Client: My target is an HTH arsR-type domain-containing protein from Euryarchaeota: MLRINSKSTLEYTEELEDVLKALANVNRLLLIYFLASGEMDKISVTQVSKKMGITQPAASQHLKVLKNANILVAQKEGNYIYYHFNRPALEKHHKKIDFIFKCAYAKCNQLERSSCKQTAEREE

My starting design is a 65-residue minibinder: QLSEKERRFARILRRAIREFRKLYKEFLERYEDEDDEEDAEIARALFLALAAYSLLMIVFDYANQ

Co-folded model of the target and the binder:
């Protein structure tokens, strides 16, 4: 059983909170859906505004929130800014989330496996 | 603008967000009395990871239909 370093857990908790705040919005989840479904390979403020029927400032703010949470990356192409998935960051988050779930599972089974007790209790 | 499928998905997403906020409130109330700050922080990390992962999986699963 791997244990979570308590200092690393605190830092990652703050990152996860920012990610969750970014994801806890219907418009932002729809934006992720449009990119994930392949409807759009990359998106601009104008495309979001037209597709979702919101103002350009509102669309810009949604994209900025997703960028600041490292879900999207902004890329300047000439005079235009486009956003696409931050795939390395998403893969990194997926691996860390997967590890946390595995540690939680180990804690649930600690009564059946004495060797996991010390690690799970320190990581909880 | 949004298609009927997309409007239906937006309703699903709105419900999911509401339920996770409700669960987070209940979760925080349970762990506010936790004596060990490290244990409380680990439990909070687990909840936040579950919520973020679940929201992303809902979106990616729907996108692959």
């Amino acid at each position: 059983m791997l244990r979570i370093n308590s200092k690393s857990t605190l830092e990652y908790t703050e990152e996860l909170e920012d990610v969750l705040k970014a994801l806890a919005n219907v418009n932002r989840l729809l934006l992720i859906y449009f990119l994930a479904s392949g409807e759009m390979d990359k998106i601009s403020v104008t495309q979001v505004s037209k597709k979702m029927g919101i103002t350009q400032p509102a669309a810009s703010q949604h994209l900025k929130v997703l960028k600041n949470a490292n879900i999207l990356v902004a890329q300047k192409e000439g005079n235009y800014i486009y956003y696409h998935f931050n795939r390395p960051a998403l893969e990194k988050h997926h691996k860390k989330i997967d590890f946390i779930f595995k540690c939680a599972y180990a804690k649930c089974n600690q009564l059946e496996r004495s060797s996991c007790k010390q690690t799970a209790e320190r990581e909880e | 603008q949004l298609s009927e499928k997309e409007r239906r998905f937006a309703r699903i997403l709105r419900r999911a967000i509401r339920e996770f906020r409700k669960l987070y409130k209940e979760f925080l109330e349970r762990y506010e009395d936790e004596d060990d700050e490290e244990d409380a922080e680990i439990a909070r990390a687990l909840f936040l990871a579950l919520a973020a992962y679940s929201l992303l999986m809902i979106v990616f699963d729907y996108a692959n239909q």

Where does it sit?

Consultant: Its two helices cover a largely helical, hydrophobic surface. Helix 1 lies against target Val26, Leu29, Leu30, Tyr33 and Phe34, with target Glu39 and Lys51 near its start. Helix 2 reaches from target Thr13, Leu16 and Ile100 across Leu20 and Leu23 to Ala36. All structures and binding outcomes here are computed, not measured.

Client: Does I42R+Y53R improve binding to the target?

Consultant: Yes, it is predicted to. On helix 2, Ile42 only grazes target Thr9, and Arg42 finds no lasting partner. Arg53 keeps the tyrosine's contacts with target Ile97 and Phe101, presumably through its hydrocarbon stem, but loses His94. The contacts don't explain the gain, and neither mutation can be credited alone. Both carry forward.

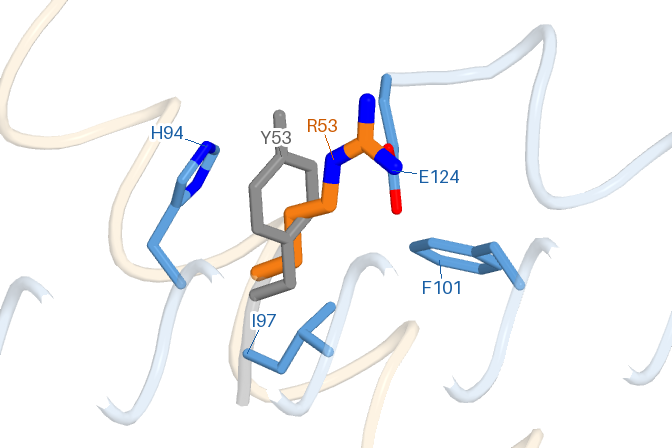
Y53R beside target His94, Ile97, Phe101 and Glu124, with the old side chain gray, the new one orange and target residues blue. Dashes in these pictures mark polar contacts in a single prediction; some don't hold up in repeat predictions, and the text doesn't count them.

Client: Is R53K worth synthesizing if my goal is tighter binding?

Consultant: Probably not; predicted binding looks unchanged. Lys53 also rests against target Ile97 and Phe101 and adds a salt bridge to Asp98. Either long, positive side chain seems to serve, so Arg53 stays.

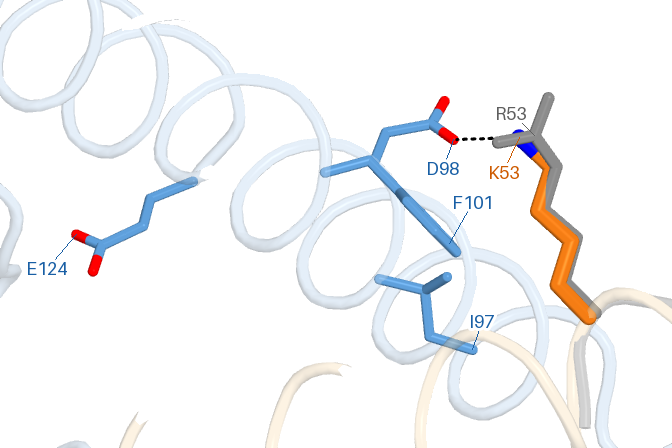
R53K with target Ile97, Asp98, Phe101 and Glu124.

Client: What is the expected binding outcome of A49E+A63W?

Consultant: Probably greatly diminished binding, with no reliable placement of the binder. On helix 2, Ala49 normally sits against target Ile97 and Ile100, and Ala63 against Tyr33, Ala36 and Ser37. Glutamate could bury a charge and tryptophan could crowd its neighbours, but their effects can't be separated.

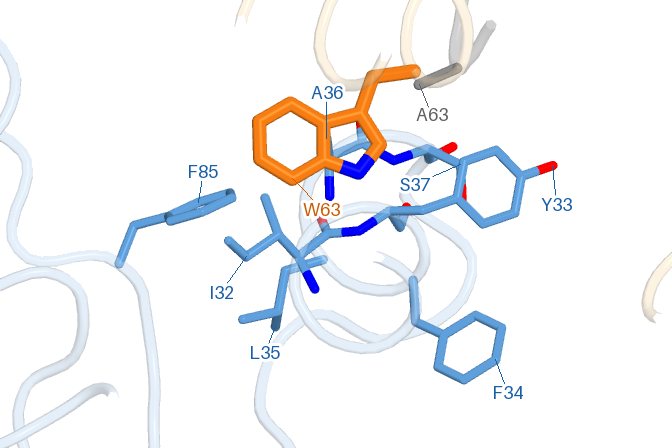
A63W laid onto the earlier pose, with target Ile32 through Ser37 and Phe85.

Client: In the model, does A63V tighten or loosen the complex?

Consultant: Neither; modelled binding is about the same. Val63 meets target Tyr33, Ala36 and Ser37 just as alanine does, though binder Phe60 loses target Phe85. There seems to be room for modest extra bulk, but no reward. Ala63 stays.

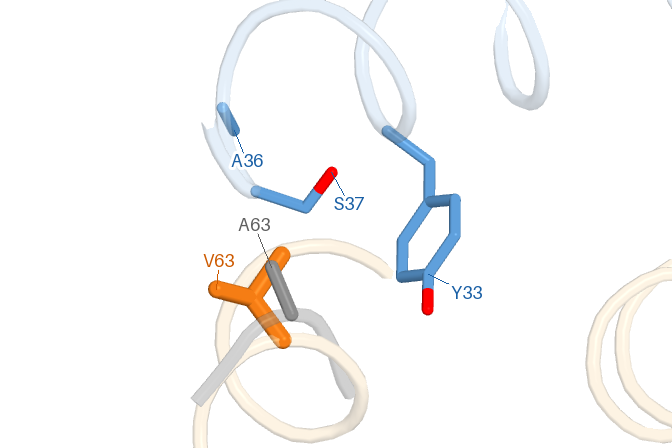
A63V beside target Tyr33, Ala36 and Ser37.

Client: Does L48Y improve binding?

Consultant: Yes, according to the prediction. In the best design so far, Leu48 on helix 2 touches target Glu17, whereas Tyr48 spans Thr13, Leu16, Glu17 and Leu20. A ring with a polar tip plausibly suits this mixed surface. Elsewhere, binder Leu2 gains target Phe34, and binder Phe20 and Leu55 gain target Ala24, while binder Arg21 loses a hydrogen bond and Arg44 a salt bridge. The benefit may therefore extend beyond the ring itself. Tyr48 carries forward.

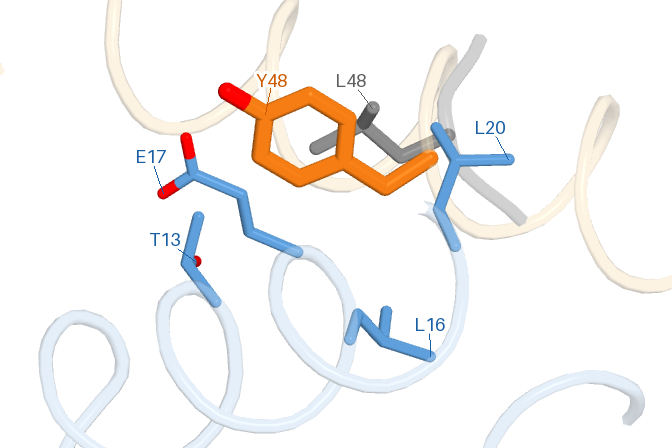
L48Y with target Thr13, Leu16, Glu17 and Leu20.

Client: Is F9L worth making for tighter binding?

Consultant: Probably not; computed binding looks unchanged. Phe9 on helix 1 leans on target Tyr33. Leu9 keeps that contact and adds target Leu30, while binder Leu13 and Phe20 lose some packing. An aromatic ring appears optional here, but Phe9 stays.

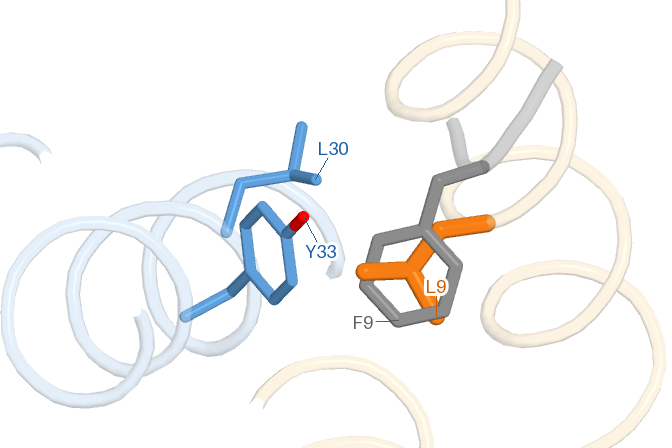
F9L beside target Leu30 and Tyr33.

Client: What should I expect from E41L+L50K?

Consultant: Probably unchanged binding. On helix 2, Leu41 gives up glutamate's hydrogen bond to target Thr13, still touches Leu10 and Thr13, and adds Thr9. Lys50 lies against target Phe101 as leucine does, perhaps using its carbon chain. Neither is kept.

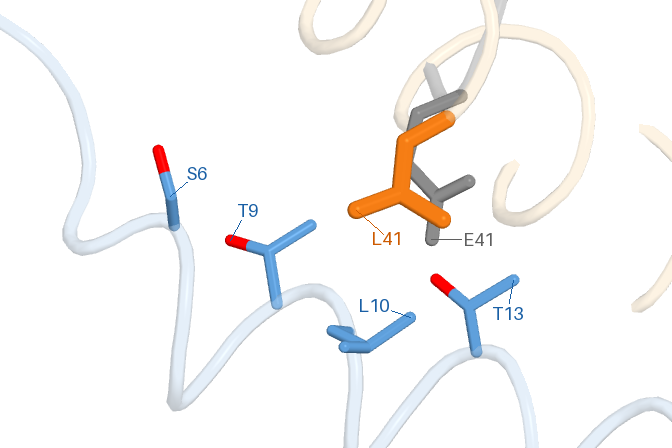
E41L with target Ser6, Thr9, Leu10 and Thr13.

Client: Does E6D+A45M tighten or loosen the modelled complex?

Consultant: Neither; it is predicted to hold about as well. Asp6 on helix 1 retains glutamate's contact with target Phe34 and its salt bridge to Lys51. On helix 2, Ala45 scarcely reaches the target, while Met45 meets target Leu2, Ile4, Thr13 and Ile100. The pair brings no net gain and is dropped.

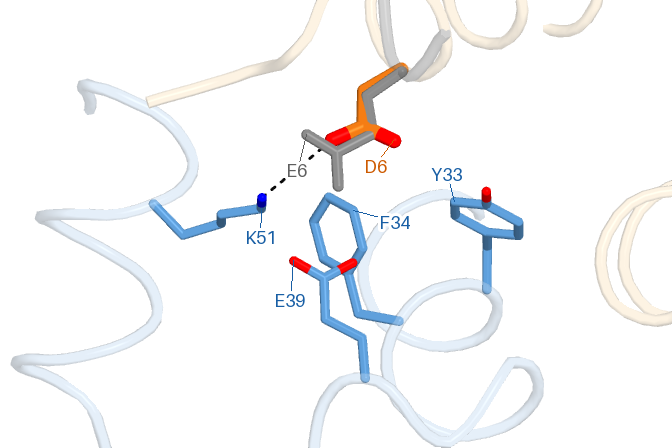
E6D among target Tyr33, Phe34, Glu39 and Lys51.

Client: Does L2E+Y24F improve binding?

Consultant: No, predicted binding is far worse, and no dependable complex emerges. Binder Leu2, in the opening loop, normally nestles against target Leu30, Phe34 and Lys51, while Tyr24 on helix 1 just brushes target Glu17. A charge on that mostly greasy patch is a plausible cause, though Y24F may contribute.

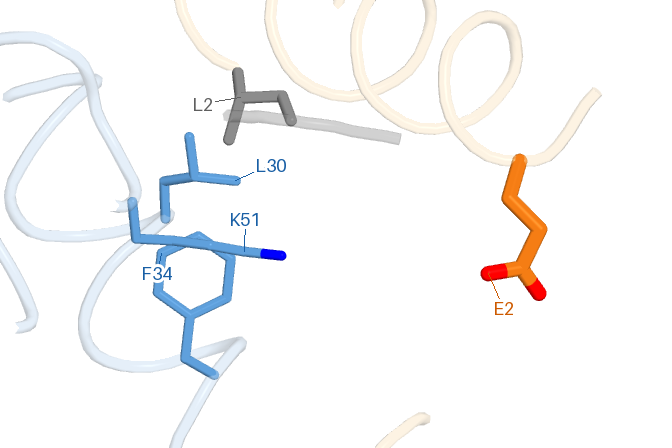
L2E laid onto the earlier pose, with target Leu30, Phe34 and Lys51.

Client: Is Y24Q worth synthesizing?

Consultant: No, it is expected to bind worse. Tyrosine's glancing touch on target Glu17 gives way to no stable contact. Binder Phe20 loses target Leu20 and Ala24, and binder Leu2 loses target Phe34, although hydrogen bonds to the target backbone appear. Tyr24 may help position its neighbours, and it stays.

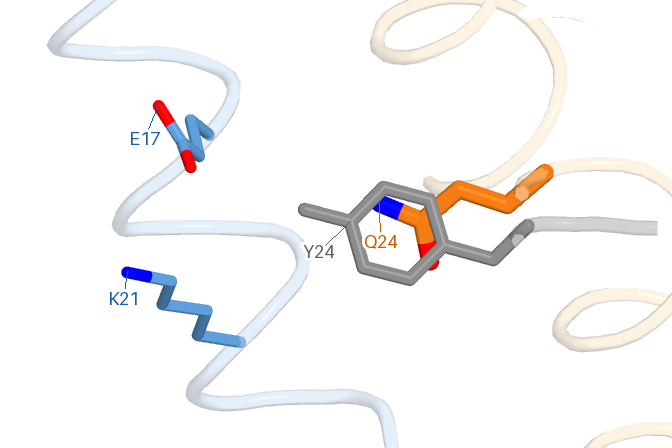
Y24Q with target Glu17 and Lys21.

Client: What is the expected outcome of Q1G?

Consultant: Probably unchanged binding. Gln1 hardly engages target Lys50 and Lys51, whereas Gly1 forms backbone hydrogen bonds with both. Such bonds at a flexible chain end may be worth little against competing water. Gln1 remains.

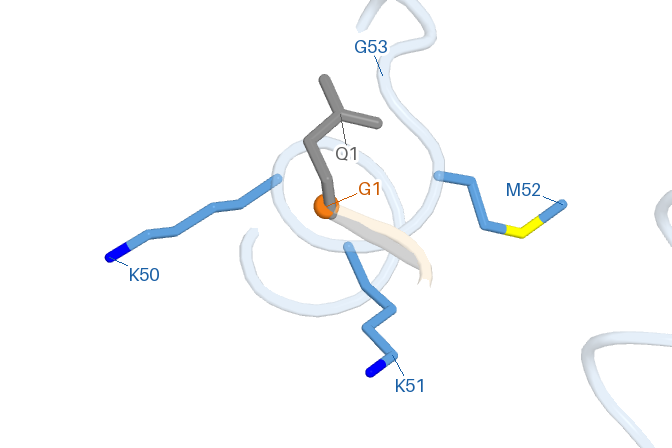
Q1G beside target Lys50, Lys51, Met52 and Gly53.

Client: Does E41L alone tighten or loosen the complex?

Consultant: Neither, in the model. Leucine again trades the hydrogen bond to target Thr13 for contact with Thr9. Polar and nonpolar interactions seem to balance here, so Glu41 stays.

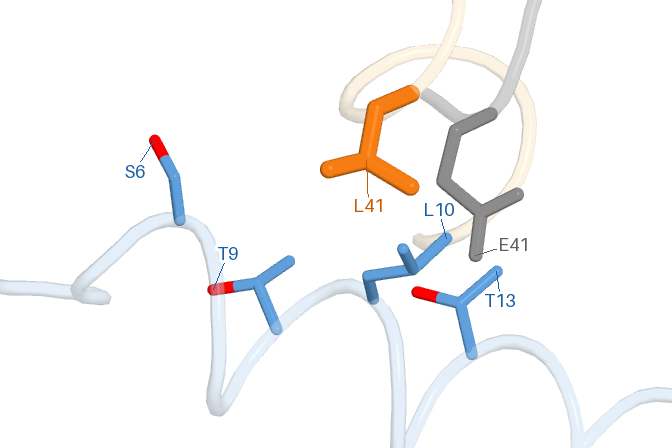
E41L beside target Ser6, Thr9, Leu10 and Thr13.

Client: Does R42E improve binding?

Consultant: No, it is predicted to be roughly neutral. In the best design so far, Arg42 touches target Leu2 and sits near the like charge of target Lys107. Glu42 loses that packing but forms a salt bridge with Lys107. These may cancel, or the position may matter little. Arg42 remains.

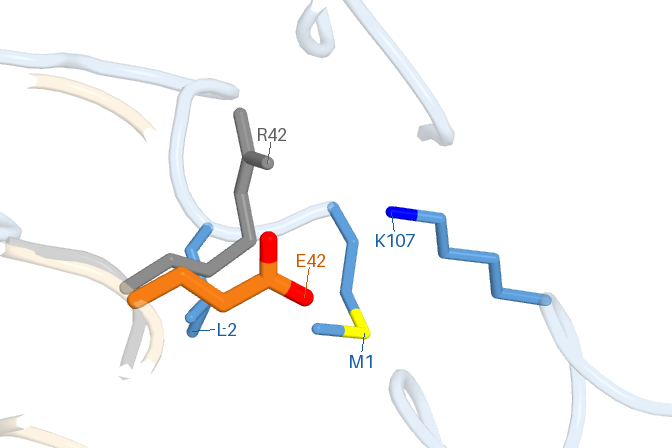
R42E with target Met1, Leu2 and Lys107.

Client: Is Y48V worth making if I want tighter binding?

Consultant: Probably not; modelled binding looks unchanged. Val48 keeps target Leu16 and Glu17 but loses Thr13 and Leu20. Binder Glu41 also leaves target Thr13, while binder Arg44 takes it up and regains its salt bridge to target Glu17, possibly compensating. Since valine matches tyrosine where leucine falls short, size alone can't explain this position. Tyr48 stays.

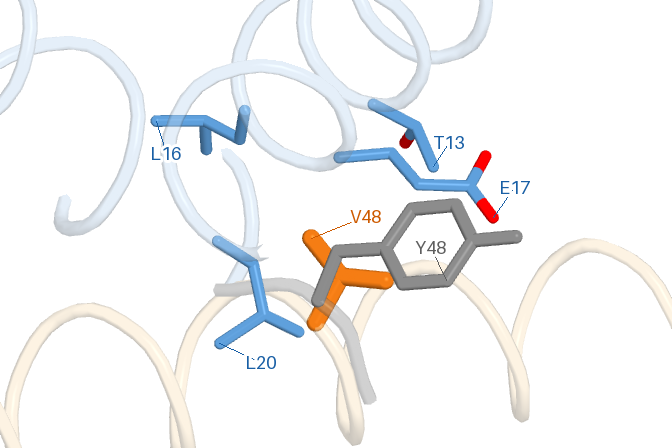
Y48V beside target Thr13, Leu16, Glu17 and Leu20.

Client: What binding outcome is expected for E6Q?

Consultant: Probably greatly diminished binding. Gln6 still touches target Phe34 and replaces a like-charge approach to Glu39 with a hydrogen bond, but the salt bridge to Lys51 disappears. Binder Leu55 and Phe60 also lose target Ala24 and Phe85, respectively. Glutamine is nearly glutamate's shape, which suggests that the negative charge matters.

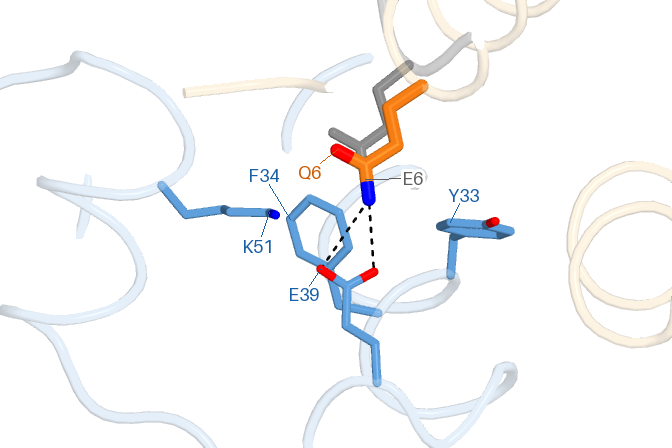
E6Q among target Tyr33, Phe34, Glu39 and Lys51.

Client: In the model, does F60W tighten or loosen the complex?

Consultant: Neither; computed binding is about level. Phe60, late in helix 2, rests on target Ala36 and Phe85. Trp60 has no persistent contact, while binder Ala10 picks up target Leu30. Those phenylalanine contacts seem dispensable, though Phe60 is retained.

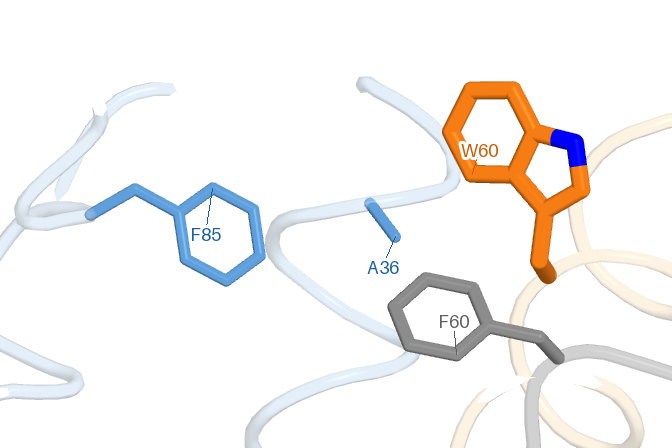
F60W with target Ala36 and Phe85.

Client: Does F9L+A45M improve binding?

Consultant: No, the prediction is roughly neutral. Leu9 adds target Leu30 to Tyr33, and Met45 reaches target Thr9, Thr13 and Ile100 where alanine makes little contact. However, binder Leu13, Ile17 and Phe20 each lose some packing, so the interface seems rearranged without net benefit. Neither mutation is kept.

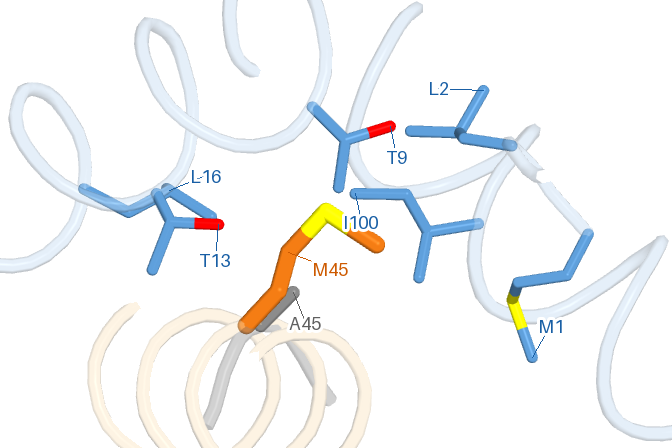
A45M with target Met1, Leu2, Thr9, Thr13, Leu16 and Ile100.

Client: Is E6D alone worth synthesizing?

Consultant: No, it is predicted to bind worse. Asp6 keeps target Phe34 and the Lys51 salt bridge and remains near Glu39, so the contacts don't explain the drop. Its shorter reach may give poorer geometry. Because E6D+A45M is neutral, Met45 may offset that cost. Glu6 stays.

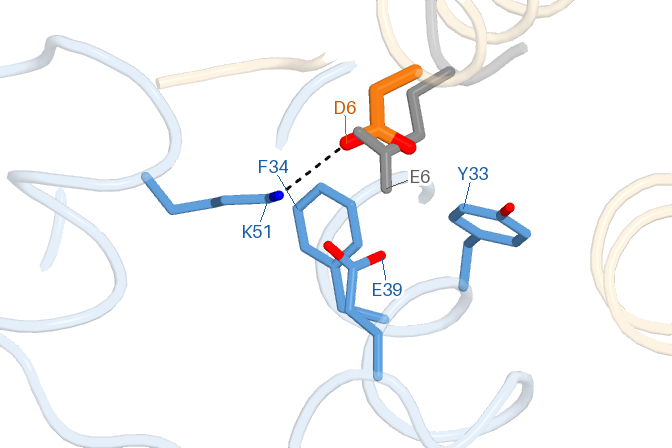
E6D beside target Tyr33, Phe34, Glu39 and Lys51.

Client: Which design is best overall?

Consultant: The one carrying I42R+L48Y+Y53R, which has a confidently modelled interface and is predicted to bind better than the start: QLSEKERRFARILRRAIREFRKLYKEFLERYEDEDDEEDAERARALFYALAARSLLMIVFDYANQ

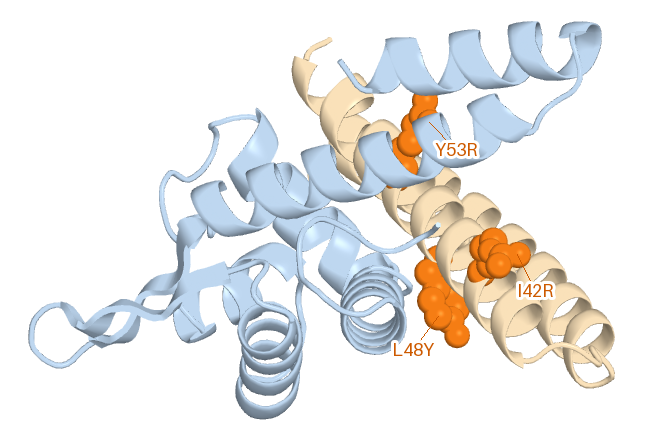
The final complex, with the target pale blue, the binder pale orange and side chains that differ from the start as orange spheres.

Client: What does this target want from a binder?

Consultant: The predictions favor broad hydrophobic coverage with a well-placed negative charge. Binder Leu13, Ile17, Leu55, Leu56 and Val59 cover the target surface from Leu23 to Tyr33, although no mutation tests them. Binder position 6 favors glutamate facing target Lys51, apparently for both charge and reach. At 48, tyrosine beats leucine, though valine does about as well. At 53, arginine or lysine suits target Ile97 and Phe101, with the gain from Y53R seen only alongside I42R.

They also favor keeping binder Tyr24, despite its minimal contact, and more tentatively a hydrophobic Leu2 and small residues at 49 and 63. Positions 1, 9, 41, 42 and 60 tolerate the alternatives discussed, and an added contact or salt bridge often brings no predicted gain. The changes they advise against are E6D alone, Y24Q and, above all, E6Q, A49E+A63W and L2E+Y24F.